# Substitutions in an antibody Fv against a winged helix protein

The target was a bacterial winged helix DNA-binding domain-containing protein.

Target sequence: MVKTRPAFNPIVHPAHRLQICSFLAGVKEGEFRPLREELGVSDSVLSKQLRILEEAGYVALRKAPVAGKGRVRTWITLTRPGKRALESHIAALHRMTRGALPVA

Starting Fv, with VH and VL each numbered sequentially: VH: EVQLVQSGAEVKKPGESLKISCKGSGYTFTIFVIGWVRQMPGKGLEWMGYIFPISDETRYSEKFKVQVTISADKSISTAYLQWSSLKASDTAMYYCARYLPYDPSRGPNFVWGQGTLVTVSS VL: DIVMTQTPLSLSVTPGQPASISCRSSQSLLRSNGNNGLHWYLQKPGQSPQLLIYEASNRASGVPDRFSGSGSGTDFTLKISRVEAEDVGVYYCMQFLQALFTFGQGTKVEIK

In silico complex, binder last:
């Protein structure tokens, strides 16, 4: 009986935010540019989506210098609340499909 | 950094039990399906079955349905492939692989383990 | 189950020459969104399978442009425009349309 409790999450459900959370779930931390490229969106679109997720407490952003360069990169991680929100949302989607495993 | 690390090679006798493991690290284990693939010596790749750790739902190829058990322990991010009674015909390389079933990008999302060689001598 | 059939099963190629591998499925792999649930993998000796082409025609990250995929529905082709020594191994097509995925038999590519 003790499993991830399904809970549909309207913050995570929109396509770009689901892509962001799913990308971050697949790595320890993501970098802004590779994430933007994966989504195929503009800087401004990604920034808006990350802000929504950050305000929800689901992602954390940190800036760090590039080794040997003066440039700063933005790194993104899925927070513990973000992981739980994604897990419960995926469980809700899986229940809606009656346990069928989709393949895209 | 993202890895599926499988347990080491096994040499067993017919009739013995065996449980091999596939530990995921560097990612959120629960939302990725883990599948197992068999490759008999000199032969091709065969999907055996899957587990979705978030639901513990399993699905097996009919060929393997009675012969193996697939399970997972979410607390240690590990999937398992298990035989209750090995046969010489179980001698093969076994790979685990993960994919994300609810990925709206639809891009490839498989990560493969390094393989576990199981040798069952008759 | 969807049966995947590859031809040829073995291919011996002079370096720098082209190679072509065919994959046929027992039923259409075309999804409603227009993509095909068909991937190509290379298994180099002693290694895990690695993705070359996804959804019939898209090169995976880091795959040289000498690899290309084409086809739709039931007939698919992988082409290598100029075979190099590092391309040796077994090539598999795999259907990714239905959850019990299936591989073709594999095509072993060797250098003459």
């Amino acid at each position: 009986m003790v499993k991830t409790r399904p809970a549909f999450n309207p913050i995570v459900h929109p396509a770009h935010r689901l892509q962001i959370c799913s990308f971050l779930a697949g790595v320890k931390e993501g970098e802004f540019r590779p994430l933007r490229e994966e989504l195929g969106v503009s800087d401004s679109v990604l920034s808006k989506q990350l802000r929504i997720l950050e305000e929800a407490g689901y992602v954390a952003l940190r800036k760090a210098p590039v080794a040997g360069k003066g440039r700063v990169r933005t790194w993104i991680t899925l927070t513990r609340p973000g992981k739980r929100a994604l897990e419960s949302h995926i469980a809700a989607l899986h229940r809606m499909t009656r346990g069928a495993l989709p393949v895209a | 950094e993202v890895q599926l690390v499988q347990s080491g090679a096994e040499v067993k006798k017919p009739g013995e039990s065996l449980k091999i493991s596939c530990k995921g690290s560097g990612y959120t284990f629960t939302i990725f399906v883990i599948g197992w693939v068999r490759q008999m010596p000199g032969k091709g790749l065969e999907w055996m079955g899957y587990i979705f750790p978030i639901s513990d739902e399993t699905r097996y190829s009919e060929k393997f349905k009675v012969q193996v058990t697939i399970s997972a322990d979410k607390s240690i991010s590990t999937a398992y492939l298990q035989w209750s009674s090995l046969k010489a015909s179980d001698t093969a390389m076994y790979y685990c692989a993960r994919y994300l079933p609810y990925d709206p990008s639809r891009g490839p999302n498989f990560v493969w383990g390094q393989g576990t060689l199981v040798t069952v001598s008759s | 189950d969807i049966v995947m059939t590859q031809t040829p099963l073995s291919l011996s190629v002079t370096p720098g020459q082209p190679a072509s591998i065919s994959c046929r499925s027992s039923q259409s792999l075309l999804r409603s969104n227009g993509n095909n649930g068909l991937h190509w993998y290379l298994q180099k000796p002693g290694q895990s399978p690695q993705l070359l082409i996804y959804e019939a025609s898209n090169r995976a990250s880091g795959v040289p442009d000498r690899f290309s995929g084409s086809g739709s529905g039931t007939d698919f082709t992988l082409k290598i425009s100029r075979v190099e020594a590092e391309d040796v191994g077994v090539y598999y097509c795999m259907q990714f349309l239905q959850a019990l995925f299936t591989f073709g038999q594999g095509t072993k590519v060797e250098i003459k």

All structures and binding effects described here were computed, not measured.

## 1. VL F101N

VL F101N, in CDR-L3, left predicted affinity about the same. The phenylalanine had rested against target V103, whereas the smaller, polar asparagine found no lasting partner. That hydrophobic contact appeared dispensable, although shifts in the VH contacts may have compensated. The starting design remained the reference.

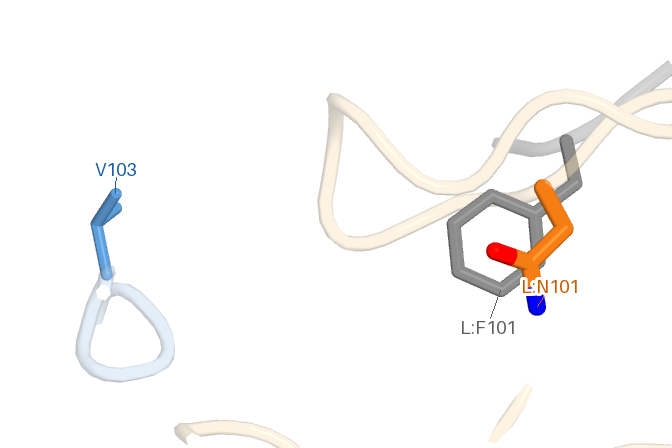
VL F101N beside target V103, with the old side chain gray, the new one orange and the target blue. Dashes in these pictures mark polar contacts in a single prediction; the description keeps to bonds found in a majority of the models.

## 2. VH S55E/P101K

With VH S55E/P101K, in CDR-H2 and CDR-H3, predicted affinity rose. VH S55 had only grazed target H94; the longer glutamate packed against it and formed a salt bridge with target R95. VH K101 also reached target H94, replacing the proline's contact with target P102. The charge pairing plausibly helped, but neither substitution was tested alone. This variant became the reference.

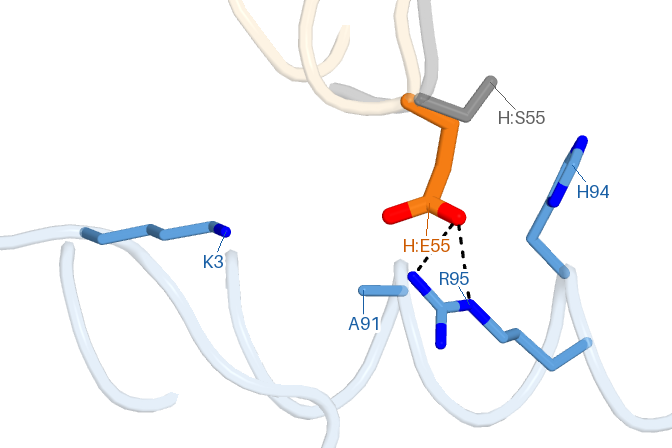
VH S55E with target A91, H94 and R95.

## 3. VH T30I/E57R

Computed binding went down sharply with VH T30I/E57R, in CDR-H1 and CDR-H2. In the reference, VH T30 hydrogen-bonded to target E87, and VH E57 to target H94. Isoleucine lacked the hydroxyl and arginine reversed the charge, so either could have been disruptive. The variant could not be placed reliably, leaving its contacts unknown.

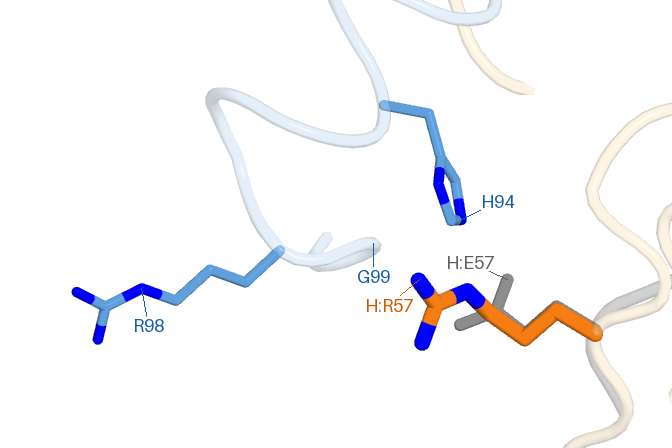
VH E57R, overlaid on the reference pose, with target H94, R98 and G99.

## 4. VH E57N/P104I

The variant VH E57N/P104I, in CDR-H2 and CDR-H3, was predicted to bind more weakly. VH N57 still touched target H94 but lost the glutamate's hydrogen bond. VH I104, replacing a proline with no stable contact, packed against target L18 and Q19 and hydrogen-bonded to the latter through its backbone. These additions may have been too little to offset the lost carboxylate.

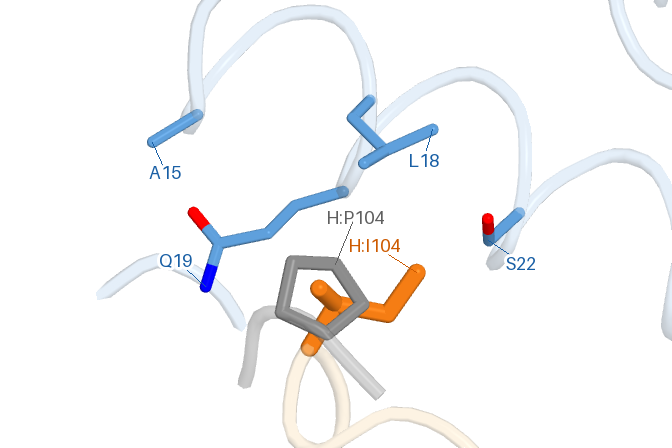
VH P104I with target L18, Q19 and S22.

## 5. VH Y27S/R98L

Predicted affinity fell steeply for VH Y27S/R98L, in CDR-H1 and CDR-H3. Both original residues had engaged target G26, the tyrosine by packing and the arginine by a hydrogen bond to its backbone. No dependable pose emerged. Losing the ring, the hydrogen-bond donor or both may have loosened the hold on this helix end.

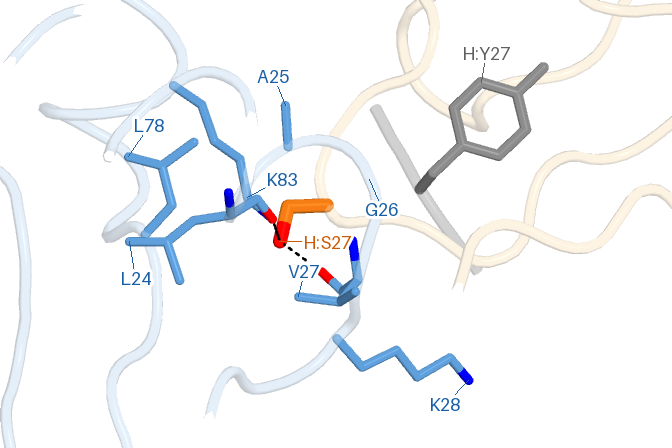
VH Y27S with target A25, G26, V27 and K28.

## 6. VH T30D

VH T30D, in CDR-H1, was predicted to bind more weakly. The threonine's hydrogen bond to target E87 disappeared, the aspartate made no persistent contact, and the Fv adopted a different pose. A carboxylate probably suited this site poorly, being unable to donate that bond and liable to repel the glutamate.

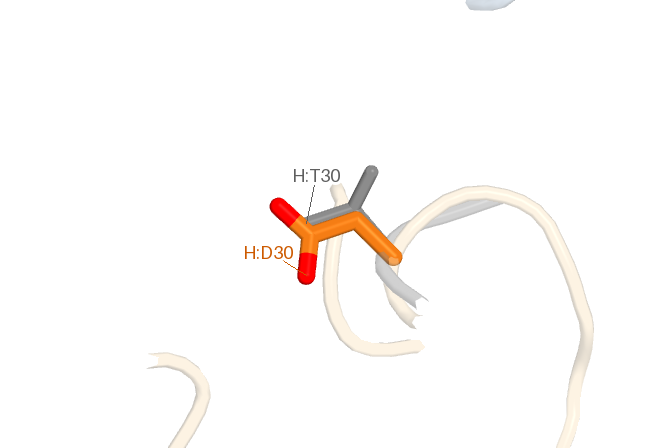
VH T30D, with the reference overlaid on the new pose and no target residue near enough to draw.

## 7. VL F96I/A99S

Computed binding went up with VL F96I/A99S, both in CDR-L3. Neither position touched the target consistently, before or after. Elsewhere, VH K101 gained packing against target L101, while VH T28 lost its contact with target K83, and VH Y102 with target H94. The contacts did not explain the gain, which may have been indirect. This variant became the reference.

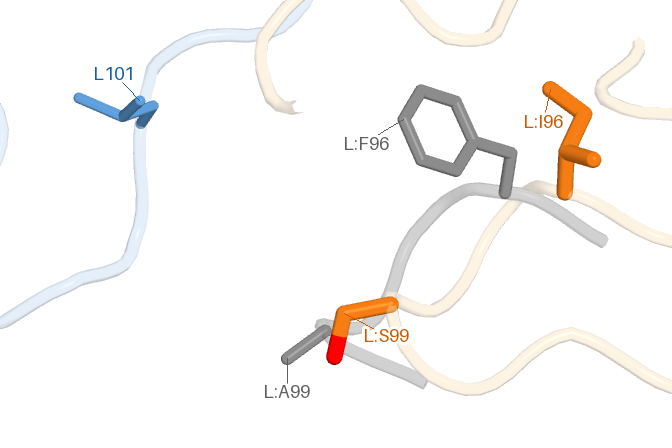
VL F96I/A99S with target L101.

## 8. VH T28S/K101P

For VH T28S/K101P, in CDR-H1 and CDR-H3, predicted affinity fell sharply. Serine preserved the threonine's interactions with target A25. The restored proline still lay against target L101, but could not supply the lysine's hydrogen bonds to target H94 and the target G99 backbone. That loss seemed the likelier cause, although the paired change left it unproven.

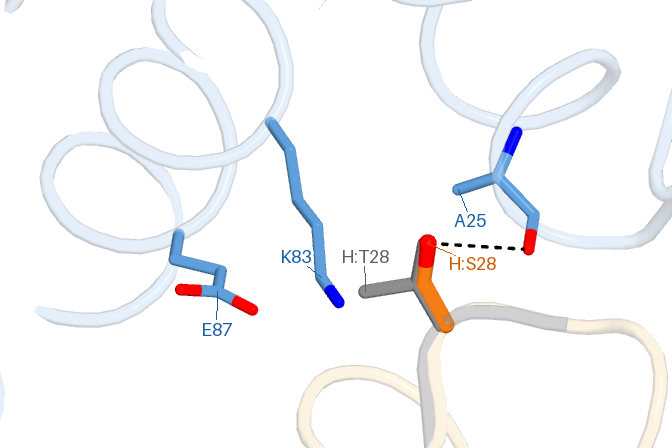
VH T28S with target A25, K83 and E87.

## 9. VH R98P

VH R98P, at the base of CDR-H3, was predicted to bind much more weakly. The arginine had hydrogen-bonded to the target G26 backbone, and the variant's placement was uncertain. Proline could not donate this bond and may also have distorted the loop. Together with variant 5, this suggested a need for arginine here.

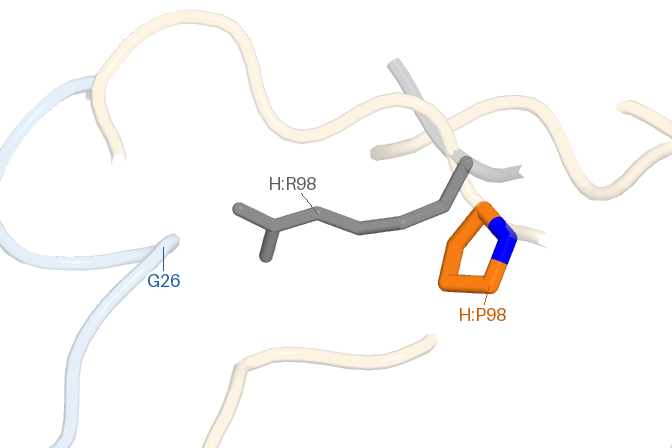
VH R98P with target G26.

## 10. VH F52N

Computed binding went down steeply with VH F52N, in CDR-H2. The aromatic ring had covered target I90 and H94, a turn apart on one helix, while asparagine held neither. VH I54 moved its packing from target E87 to target I90, but this apparently could not replace the ring's broad nonpolar surface.

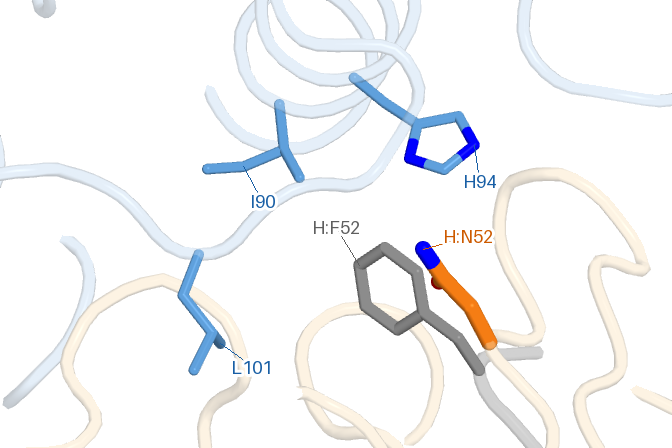
VH F52N with target I90, H94 and L101.

## 11. VH T30R/Y102L

Predicted affinity fell with VH T30R/Y102L, in CDR-H1 and CDR-H3. VH R30 packed against target E87 but directed its hydrogen bond to the target V2 backbone instead. VH L102 kept target I90 and reached target L18, giving up the tyrosine's hydrogen bond to target S22 and its packing on target S22 and L101. Either missing hydroxyl could have mattered.

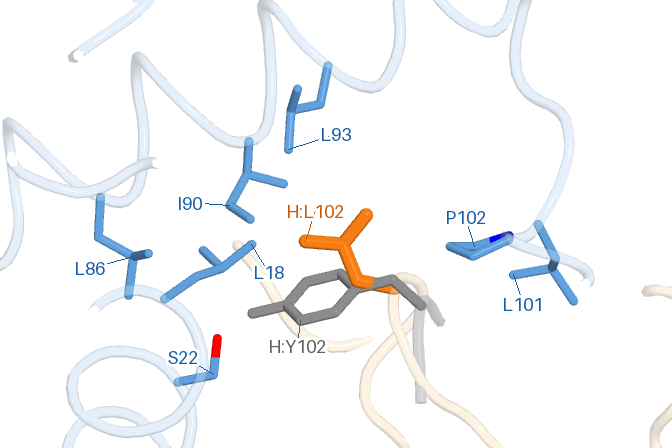
VH Y102L with target L18, S22, I90 and L101.

## 12. VH F52T/E57G

The CDR-H2 variant VH F52T/E57G was predicted to bind far more weakly. VH T52 touched target H94 but no longer target I90, and glycine removed the hydrogen bond from VH E57 to target H94. The salt bridge between VH E55 and target R95 also vanished. The result agreed with earlier losses at both positions, without separating their effects.

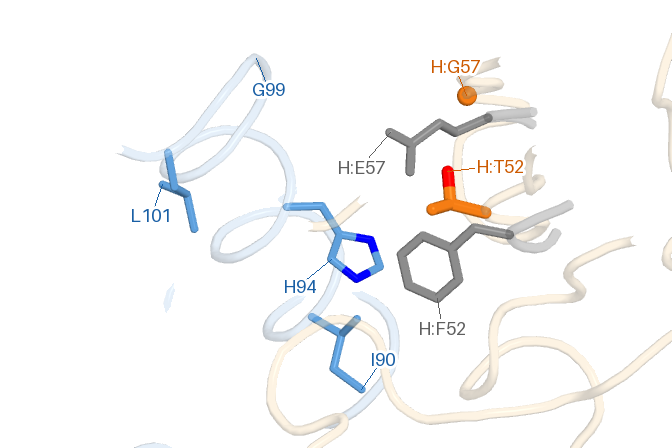
VH F52T/E57G with target I90, H94, G99 and L101.

## 13. VH E55D

With VH E55D, in CDR-H2, computed binding went down. Glutamate had packed along target A91 and H94 and paired with target R95. The shorter aspartate instead hydrogen-bonded to target H94 and paired with target R98. Because the charge was unchanged, the extra methylene's reach and packing probably made the difference.

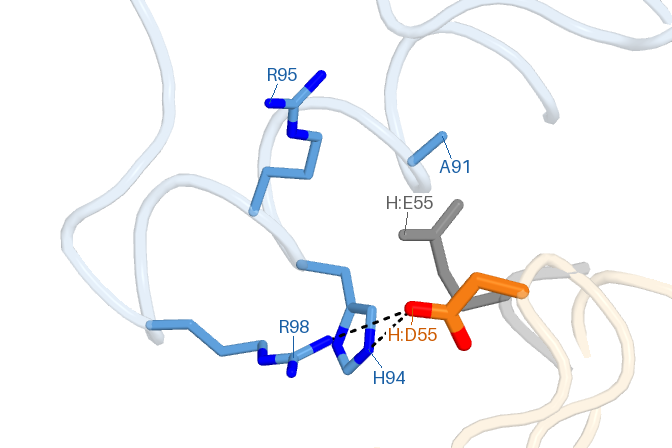
VH E55D with target A91, H94, R95 and R98.

## 14. VH E55D/K101R

VH E55D/K101R, in CDR-H2 and CDR-H3, was predicted to bind more weakly. The aspartate again switched the salt bridge from target R95 to target R98. VH R101 only brushed target H94, lacking the lysine's hydrogen bonds and its packing against target L101. Conserving both charges did not conserve the interactions.

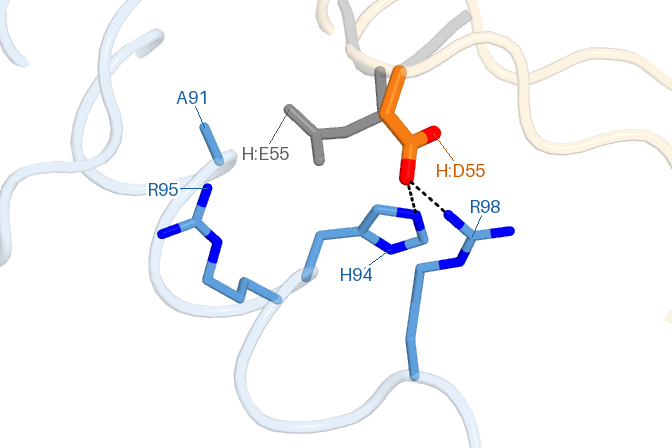
VH E55D in the paired variant, with target A91, H94, R95 and R98.

## 15. VH T28D/R106Y

Predicted affinity fell greatly with VH T28D/R106Y, in CDR-H1 and CDR-H3. In the reference, VH T28 packed against and hydrogen-bonded to target A25, while VH R106 formed a salt bridge with target E38. The variant gave no trustworthy pose. Removing that charge pair, or introducing an acid near target E87, could have been responsible.

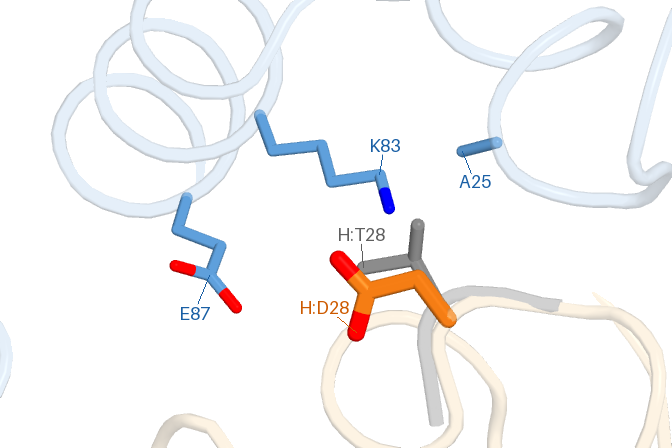
VH T28D, overlaid on the reference pose, with target A25, K83 and E87.

## 16. VH T28L

VH T28L, in CDR-H1, was predicted to bind more tightly. Leucine gave up the threonine's side-chain hydrogen bond to target A25 but kept the bond between the backbones, and extended its packing to target K83 and E87. Added nonpolar contact, probably with the aliphatic parts of those charged residues, appeared to outweigh the lost hydroxyl. This variant became the reference.

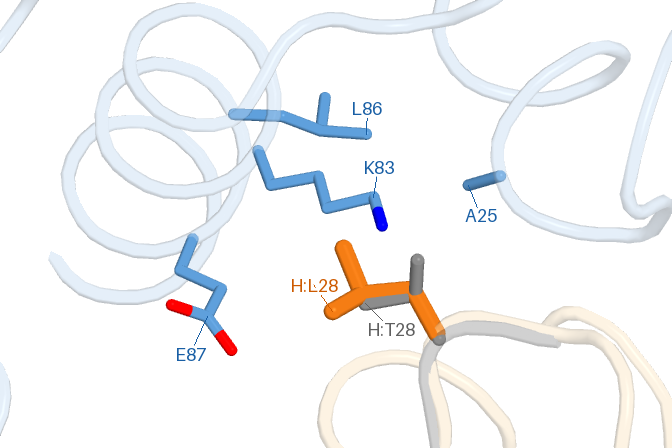
VH T28L with target A25, K83, L86 and E87.

## The final design and what the target wants

The best design carried VH T28L/S55E/P101K and VL F96I/A99S, and was predicted to bind far more tightly than the starting Fv.

Final sequence: VH: EVQLVQSGAEVKKPGESLKISCKGSGYLFTIFVIGWVRQMPGKGLEWMGYIFPIEDETRYSEKFKVQVTISADKSISTAYLQWSSLKASDTAMYYCARYLKYDPSRGPNFVWGQGTLVTVSS VL: DIVMTQTPLSLSVTPGQPASISCRSSQSLLRSNGNNGLHWYLQKPGQSPQLLIYEASNRASGVPDRFSGSGSGTDFTLKISRVEAEDVGVYYCMQILQSLFTFGQGTKVEIK

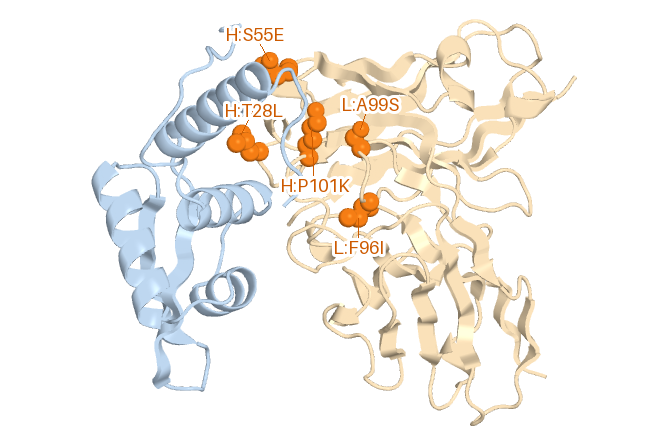
The final complex, with the target pale blue, the Fv pale orange and the substituted side chains as orange spheres.

The predictions favored an interface carried mainly by VH. Around target A25 to K28, they favored backbone hydrogen bonds from VH G26 and L28, packing from VH Y27, L28, I31 and F32, and the arginine donor of VH R98. Along the helix bearing target E87 to R95, they favored a small hydroxyl at VH 30, an aromatic ring at VH 52 and glutamates at VH 55 and 57. In CDR-H3, VH K101, Y102 and R106 supplied polar partners for target G99, S22 and E38, respectively. The preferences at VH 27, 57, 101, 102 and 106 rested on paired substitutions and were less certain, and the benefit of the VL pair remained unexplained.

The predictions argued against replacing VH F52 with a small polar residue, shortening VH E55, removing VH R98 or placing an acid beside target E87.